# Editing a minibinder against Vibrio Blc

The target is the outer membrane lipoprotein Blc from Vibrio.

Target sequence: MRQLNQFLVACFLSALALGCSSISQYLMPVEKFDIAAYMGTWYEVARSDSRYAQGLTHTRTQFVVDQDGDIRVINSGWSDESQQWKEAIGKVRLGEDQTVGQLHVSFSGPFYDRYVVFYLEPDYSTALVTGDNDQFWLLSRTSHLPDYKMNKYLRIAEQAGFKSEQLVFPFEETEQPYRTN

Starting binder: SLAAVSDEDRELLMRLFEKMVEVSKAQGRNIASDEDLEELRRYLEDPANFEESVQNGVEYSERALARADPSDPGAQELRRLLDEVKRRFPDYL

Backbone model:
């Protein structure tokens, strides 16, 4: 009994150590992913706090195909400090398996970060995305979600390891000088 | 300003990027190919690109070090290069 209990405790602690690894590293991309349906504008209705978007509100990501057939990503947001829209254009590489929701995205220099769609509505209206450094985005085709939908997606995010109190909500600001929709 | 960027400055930054990519690869993260790094070398020939590249190199190096075992020799070398880049280019950070 005592030897068995000590053995079970040791196995339990080893499992806990493995379970304390970053959960976001193991989030699986959605299957049956259609990149063409994913294109277009996504509003960041919630996201992790990020130095890249610090001080920006009304942030969004647009996926477009350029004239060479390459996928570009355009991030934009409003800067209250400078009173203007800021824009960054990045490159997109498709994953090795194009049937799953994993991309590689680069905005600066030669470095590509993982971009993993781990939840996606069948109509491509809403997506939950993670990337390197435990980044998180709740993306919507509209800049506003009804509370019951927001609560649904925040629960999914929490199950995936992204706590709501650590998120920012770029479209809950009270004032926007320009309407971009 | 677009102050002159020396060959030594570009080479220091390239050494940082190369080591950071190596450390990241050991962590299972292939964040840049050899072709991407060669394109970066050409990109750095334009001094206007240098400040952004320093900022990115510091950002990605800090991410890699946060995941690394501090006793790993590769991580220790990356730390030393990062500290030198920060010391040499404080106005970009």
């Amino acid at each position: 009994m005592r030897q068995l209990n000590q053995f079970l405790v040791a196995c339990f602690l080893s499992a806990l150590a493995l379970g304390c690894s970053s959960i976001s590293q193991y989030l699986m991309p959605v299957e049956k992913f259609d990149i063409a349906a994913y294109m277009g504008t996504w509003y960041e209705v919630a996201r992790s706090d990020s130095r890249y978007a610090q001080g920006l509100t009304h942030t969004r990501t647009q996926f477009v195909v350029d004239q060479d057939g390459d996928i570009r990503v355009i991030n934009s947001g409003w800067s209250d400090e400078s009173q203007q829209w800021k824009e960054a254009i990045g490159k997109v590489r498709l994953g090795e398996d194009q049937t799953v929701g994993q991309l590689h995205v680069s905005f600066s220099g030669p470095f590509y970060d993982r971009y993993v769609v781990f939840y996606l509505e069948p109509d491509y209206s809403t997506a939950l995305v993670t990337g390197d450094n435990d980044q998180f985005w709740l993306l919507s085709r509209t800049s506003h979600l009804p509370d019951y939908k927001m609560n649904k997606y925040l629960r999914i995010a929490e199950q995936a390891g992204f706590k709501s109190e650590q998120l920012v909500f770029p479209f809950e600001e009270t004032e926007q000088p320009y309407r971009t929709n | 300003s677009l102050a002159a960027v020396s060959d030594e400055d570009r080479e220091l930054l390239m050494r940082l990027f190369e080591k950071m990519v190596e450390v990241s690869k050991a962590q299972g993260r292939n964040i840049a190919s050899d072709e991407d790094l060669e394109e970066l070398r050409r990109y750095l020939e334009d001094p206007a690109n240098f400040e952004e590249s320093v900022q990115n190199g510091v950002e990605y190096s800090e991410r890699a070090l946060a995941r690394a075992d501090p006793s790993d020799p590769g991580a220790q070398e990356l730390r030393r290069l990062l500290d030198e880049v920060k010391r040499r280019f404080p106005d970009y950070l």

All structures and binding outcomes here are computed predictions, not measurements.

## The binder's loop and helices

Trial 1 makes R29->M in the binder's loop. The starting design is the reference, meaning the best so far, and it has no reliable pose from which to read contacts. Predicted binding with R29->M worsens. The edit removes a positive charge, but the variant cannot be placed reliably either, so no contact explains the result.

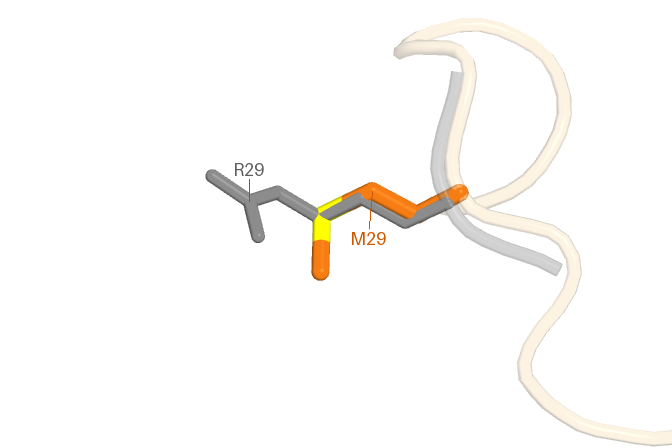
R29->M, with no target residue near enough to draw; close-ups show old side chains in gray, new ones in orange and target residues in blue. Throughout, dashed lines are the polar contacts of just the one model drawn; only those that persist from model to model count as bonds in the text.

Trial 2 makes F17->Y in helix 1, adding a hydroxyl to a ring whose partners are unknown. Modelled affinity for the target falls. The pose remains uncertain, and so does the cause.

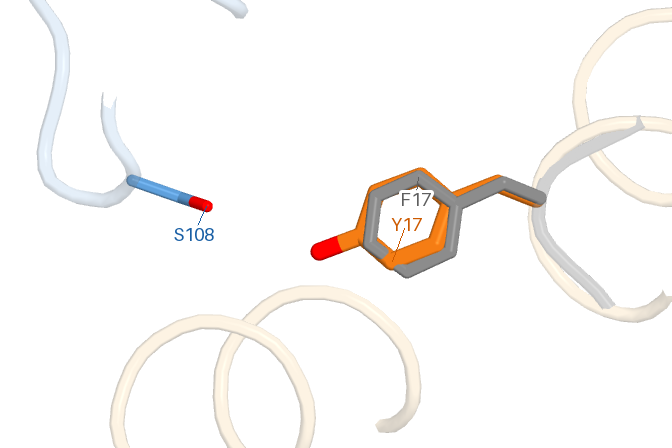
F17->Y beside target S108.

Trial 3 makes R63->W in helix 3, trading a flexible cation for a bulky aromatic. Given this edit, the model expects diminished binding. Again there are no dependable contacts to interpret.

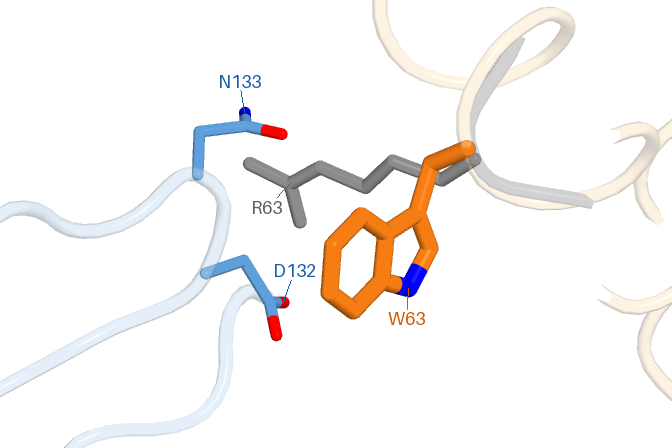
R63->W with target D132 and N133.

Trial 4 pairs A32->K, which adds a charge to the loop, with R63->K, which conserves one. Following these edits, the target is predicted to be bound less well than by the reference. Without a settled pose, neither edit can be singled out.

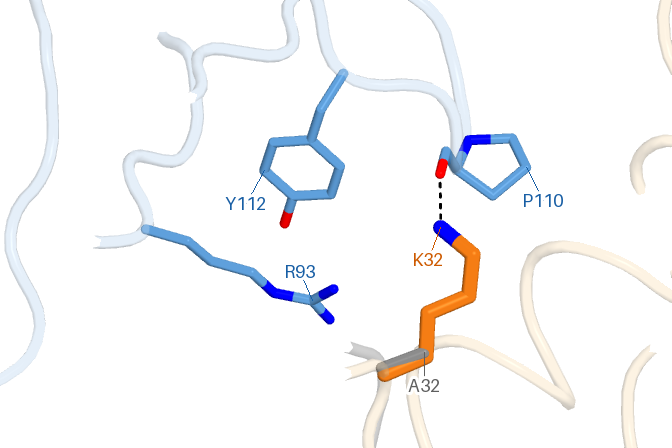
A32->K with target R93, P110 and Y112.

Trial 5 makes Y60->E, replacing an aromatic ring in helix 3 with an acid. Computed binding worsens. The ring may matter, but the placement is too uncertain to show how.

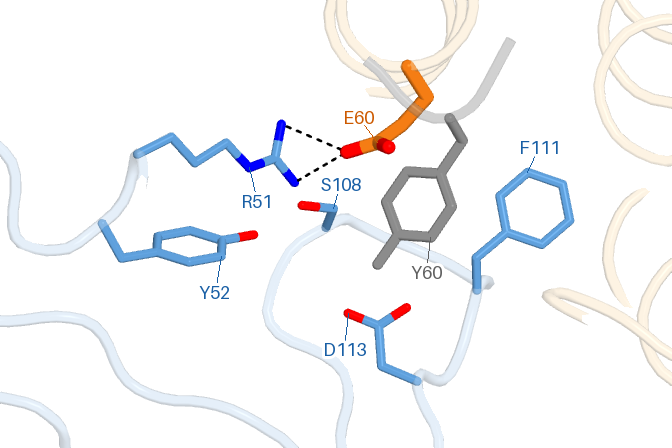
Y60->E with target R51, Y52, S108, F111 and D113.

Trial 6 combines F17->V with D36->G in helix 2, shrinking two residues whose contacts are unknown. Predicted affinity improves, and this variant becomes the reference. A credible pose now appears: binder V17 rests against target F111, and binder G36 grazes target P110. A compact hydrophobe may fit beside F111 better than phenylalanine or tyrosine does, though this trial cannot separate the two edits.

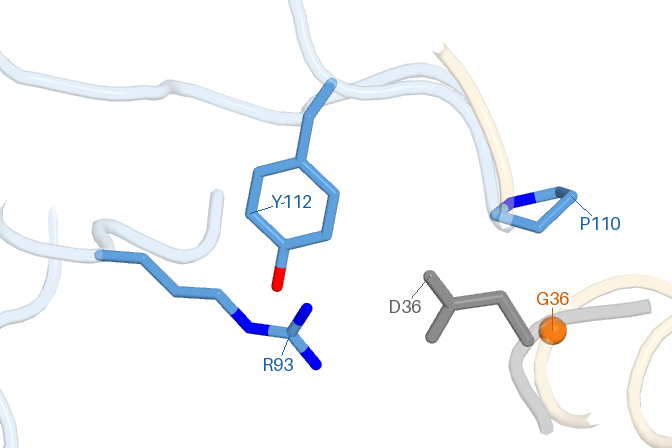
D36->G with target R93, P110 and Y112.

## Around the target's F111 loop

Trial 7 makes N56->L in helix 3, where the asparagine lies against target S108 and F111. Given this edit, the model expects greatly diminished binding. The defined pose is lost. Leucine is similar in size but lacks the polar amide, which this particular reference may need in order to seat itself.

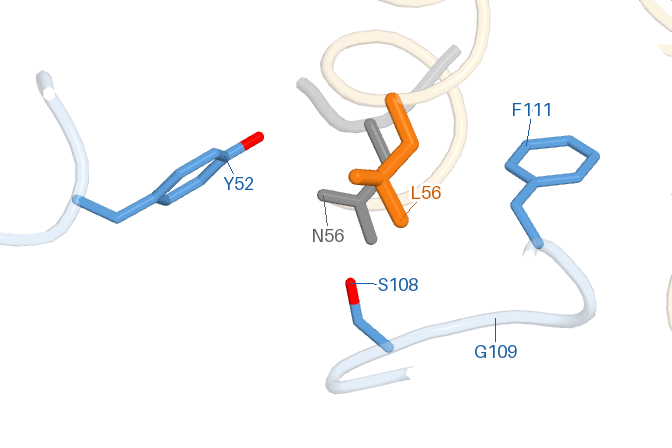
N56->L with target Y52, S108, G109 and F111.

Trial 8 makes I31->T and N56->E. Binder I31, in the loop, touches target F111 and shares a backbone-to-backbone hydrogen bond with target Y112, while binder N56 meets target S108 and F111. Following these edits, the target is predicted to be bound far less well than by the reference. No reliable pose remains. Less hydrophobic surface and a new charge could each suit the target's F111 ring poorly.

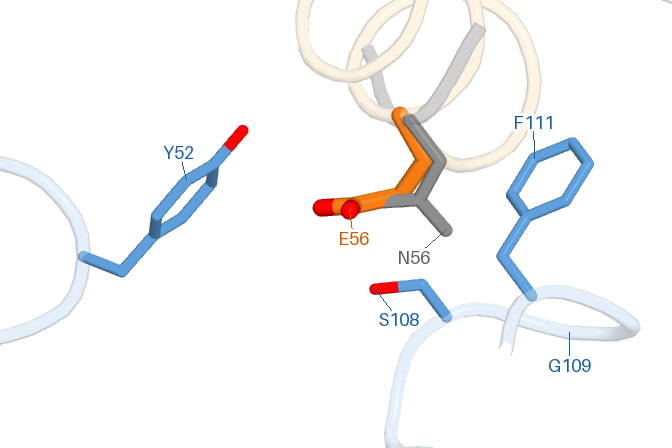
N56->E with target Y52, S108, G109 and F111.

Trial 9 makes E59->Q and Y60->V. Binder E59 forms a salt bridge with target R51 and a hydrogen bond with target Y52. Binder Y60 lies against target S108, F111 and D113, and hydrogen-bonds to the last. Predicted binding worsens sharply, and the binder can no longer be placed with confidence. Glutamine lacks the charge and valine lacks both ring and hydroxyl, so either loss could be responsible.

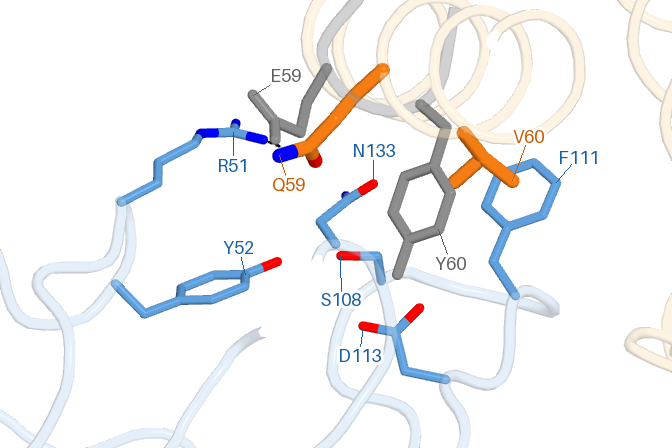
E59->Q and Y60->V with target R51, Y52, S108, F111, D113 and N133.

## The binder's loop and the interface rim

Trial 10 makes A32->W and E62->Y. The alanine touches target F111, while the glutamate, in helix 3, has no consistent target partner. Modelled affinity falls. Binder W32 meets target P110 and F111, binder Y62 stays unengaged, and the pose shifts. New contacts include a salt bridge from binder E39 to target K91, but binder M20 leaves target F111 and binder I31 loses its backbone bond to target Y112. Tryptophan's bulk plausibly forces the rearrangement, although it is not tested alone.

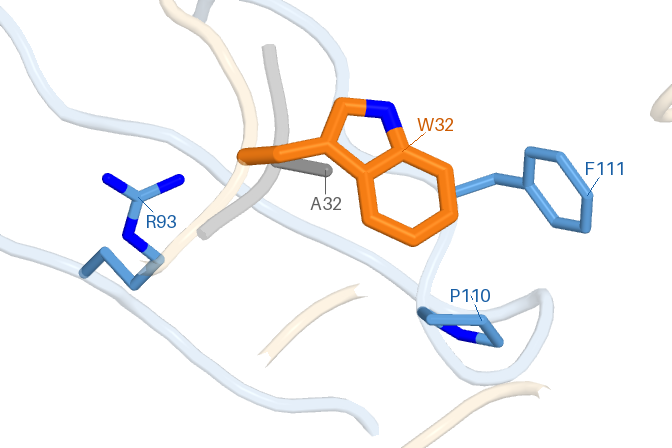
A32->W with target R93, P110 and F111.

Trial 11 makes I31->M, at the residue that touches target F111 and bonds to the backbone of target Y112. Given this edit, the model expects weaker binding. Methionine keeps the backbone bond but loses the packing, and in the shifted pose binder Y60 leaves target S108. Isoleucine's branched shape seems to offer something that hydrophobicity alone does not.

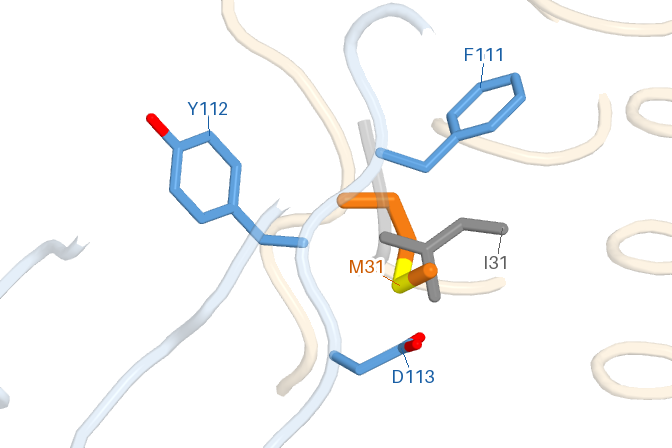
I31->M with target F111, Y112 and D113.

Trial 12 makes E62->N, removing a charge that has no lasting contact with the target. Following this edit, the target is predicted to be bound about as well as by the reference, which is retained. Asparagine finds no partner either, which probably explains the tolerance.

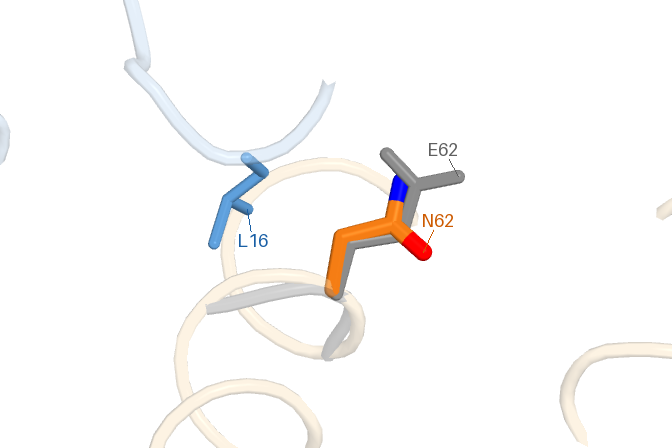
E62->N with target L16.

Trial 13 makes R29->E and E62->D. Binder R29 hydrogen-bonds to target S22 and forms a salt bridge with target D132, whereas binder E62 is unengaged. Computed binding worsens greatly, and the pose becomes uncertain. The charge reversal is the likelier cause, since it would set an acid against target D132. That fits the cost of R29->M and the tolerance of E62->N.

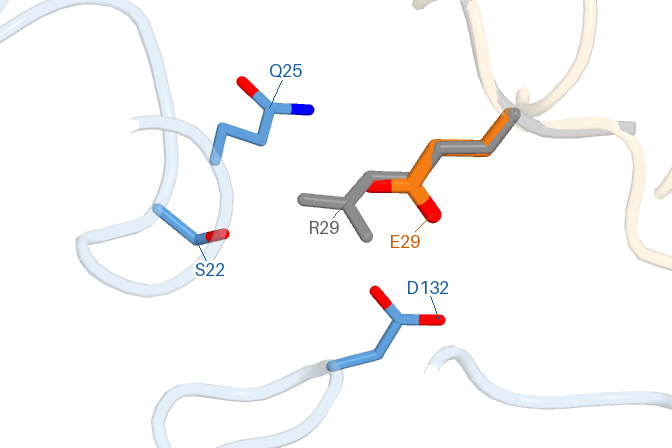
R29->E with target S22, Q25 and D132.

Trial 14 makes I31->N, placing an amide where isoleucine meets target F111 and Y112. Predicted affinity drops. As with methionine, the backbone bond survives and the packing goes. The shifted pose links binder E39 to target K91 and binder N56 to target R51, but takes binder N56 and Y60 off target S108. The added polar contacts apparently do not repay the lost packing.

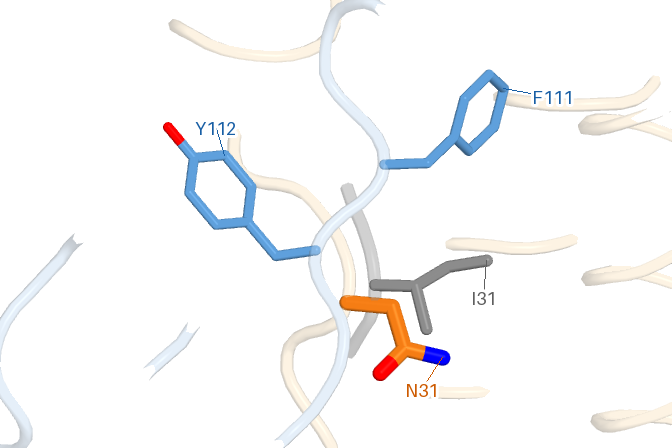
I31->N with target F111 and Y112.

## The helices beside target P110 and F111

Trial 15 makes G36->D and L40->Q in helix 2. The glycine only brushes target P110, and the leucine rests against it. Given these edits, the model expects improved binding, and both enter the reference. The pose shifts, the restored binder D36 forms a salt bridge with target R93, and binder Q40 keeps the contact with target P110. The charge pair is an attractive explanation, but glutamine may also contribute. Evidently the glycine from trial 6 is dispensable here.

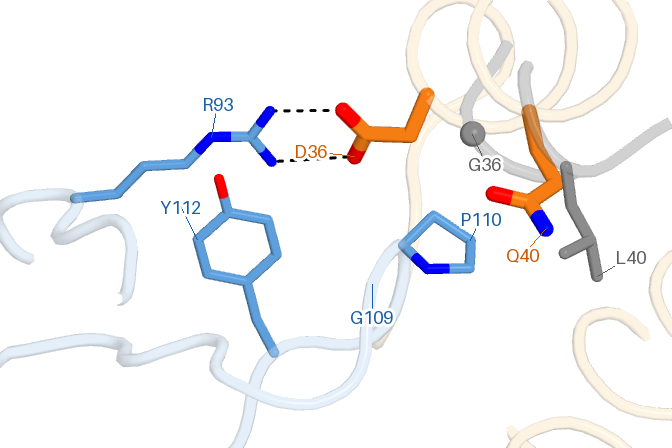
G36->D and L40->Q with target R93, G109, P110 and Y112.

Trial 16 makes V21->K and E59->G. Binder V21, in helix 1, just reaches target F111. Binder E59 pairs with target R51 and meets target Y52 through packing and a hydrogen bond. Predicted binding roughly holds, and the reference stays. Neither new residue keeps a steady target contact. As the pose shifts, binder I31 loses target F111 and its backbone bond to target Y112, while binder V17, R29 and I31 gain packing against target P110, R114 and H104, respectively. These gains may offset the losses.

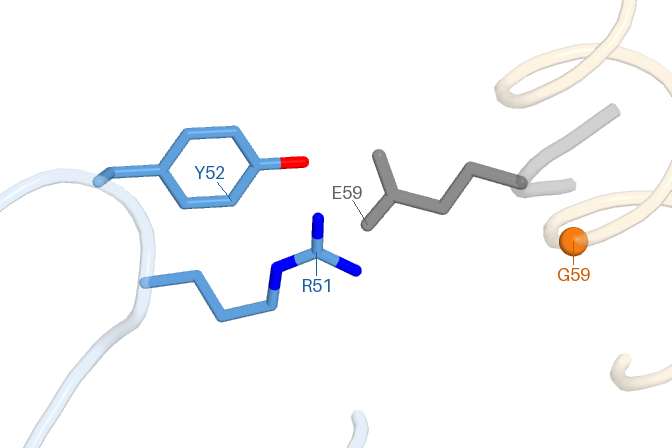
E59->G with target R51 and Y52.

Trial 17 makes N56->L on the current reference, where the asparagine touches target S108 and F111 and hydrogen-bonds to the backbone of target G109. Modelled affinity improves greatly, and the edit is kept. Binder L56 lies against target F111 in a shifted pose. Binder V17 gains packing with target P110, binder N30 bonds to that proline's backbone, and binder R29 meets target R114. Meanwhile binder I31 gives up target F111 and its backbone bond to target Y112, and binder Y60 leaves target S108.

The same edit is very costly in trial 7, on a reference that differs only at positions 36 and 40. Those helix 2 residues probably permit a pose in which leucine can exploit the target's aromatic ring. An edit's value can depend on the sequence around it.

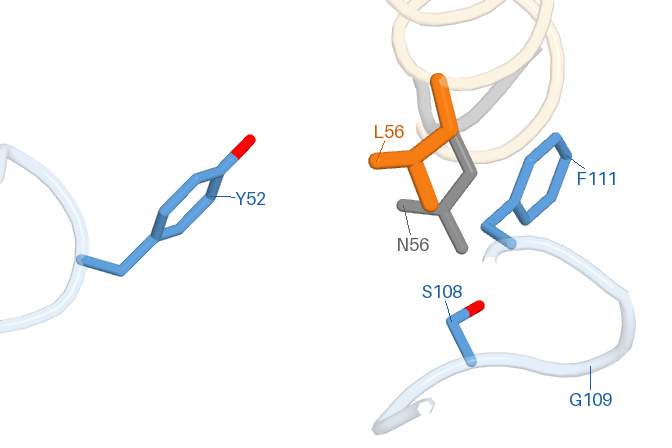
N56->L with target Y52, S108, G109 and F111.

## The whole interface

The best design overall comes from trial 17 and is predicted to bind far better than the start, with a confidently modelled interface. Its net edits are F17->V, L40->Q and N56->L.

Final binder: SLAAVSDEDRELLMRLVEKMVEVSKAQGRNIASDEDLEEQRRYLEDPANFEESVQLGVEYSERALARADPSDPGAQELRRLLDEVKRRFPDYL

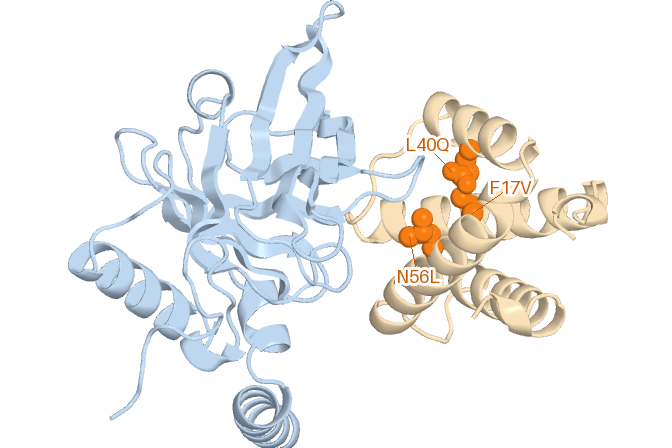
The final complex, with the target pale blue, the binder pale orange and side chains that differ from the start as orange spheres.

The predictions favor a binder that encloses the target's P110, F111 and Y112 with well-fitted, mostly nonpolar surfaces. Binder V17, M20, L56 and Y60 gather around target F111, while binder V17, A32, L37 and Q40 cover target P110. Binder position 31 prefers a branched hydrophobe, with isoleucine finally resting against target R93, H104 and Y112. Leucine at binder position 56 is favored only in the background carrying D36 and Q40.

Around this core, the predictions favor complementary charges. Binder D36 pairs with target K91 and R93, binder E39 with target K91, binder R29 with target D132, and binder R63 with target D113, which also accepts a hydrogen bond from binder Y60. Binder E59 pairs with target R51 but appears more negotiable, and position 62 tolerates asparagine.

The predictions argue against removing the binder's arginines at 29 and 63, its tyrosine at 60 or its isoleucine at 31. More tentatively, since the evidence comes mostly from paired edits, they disfavor an aromatic ring at 17 and a large side chain at 32.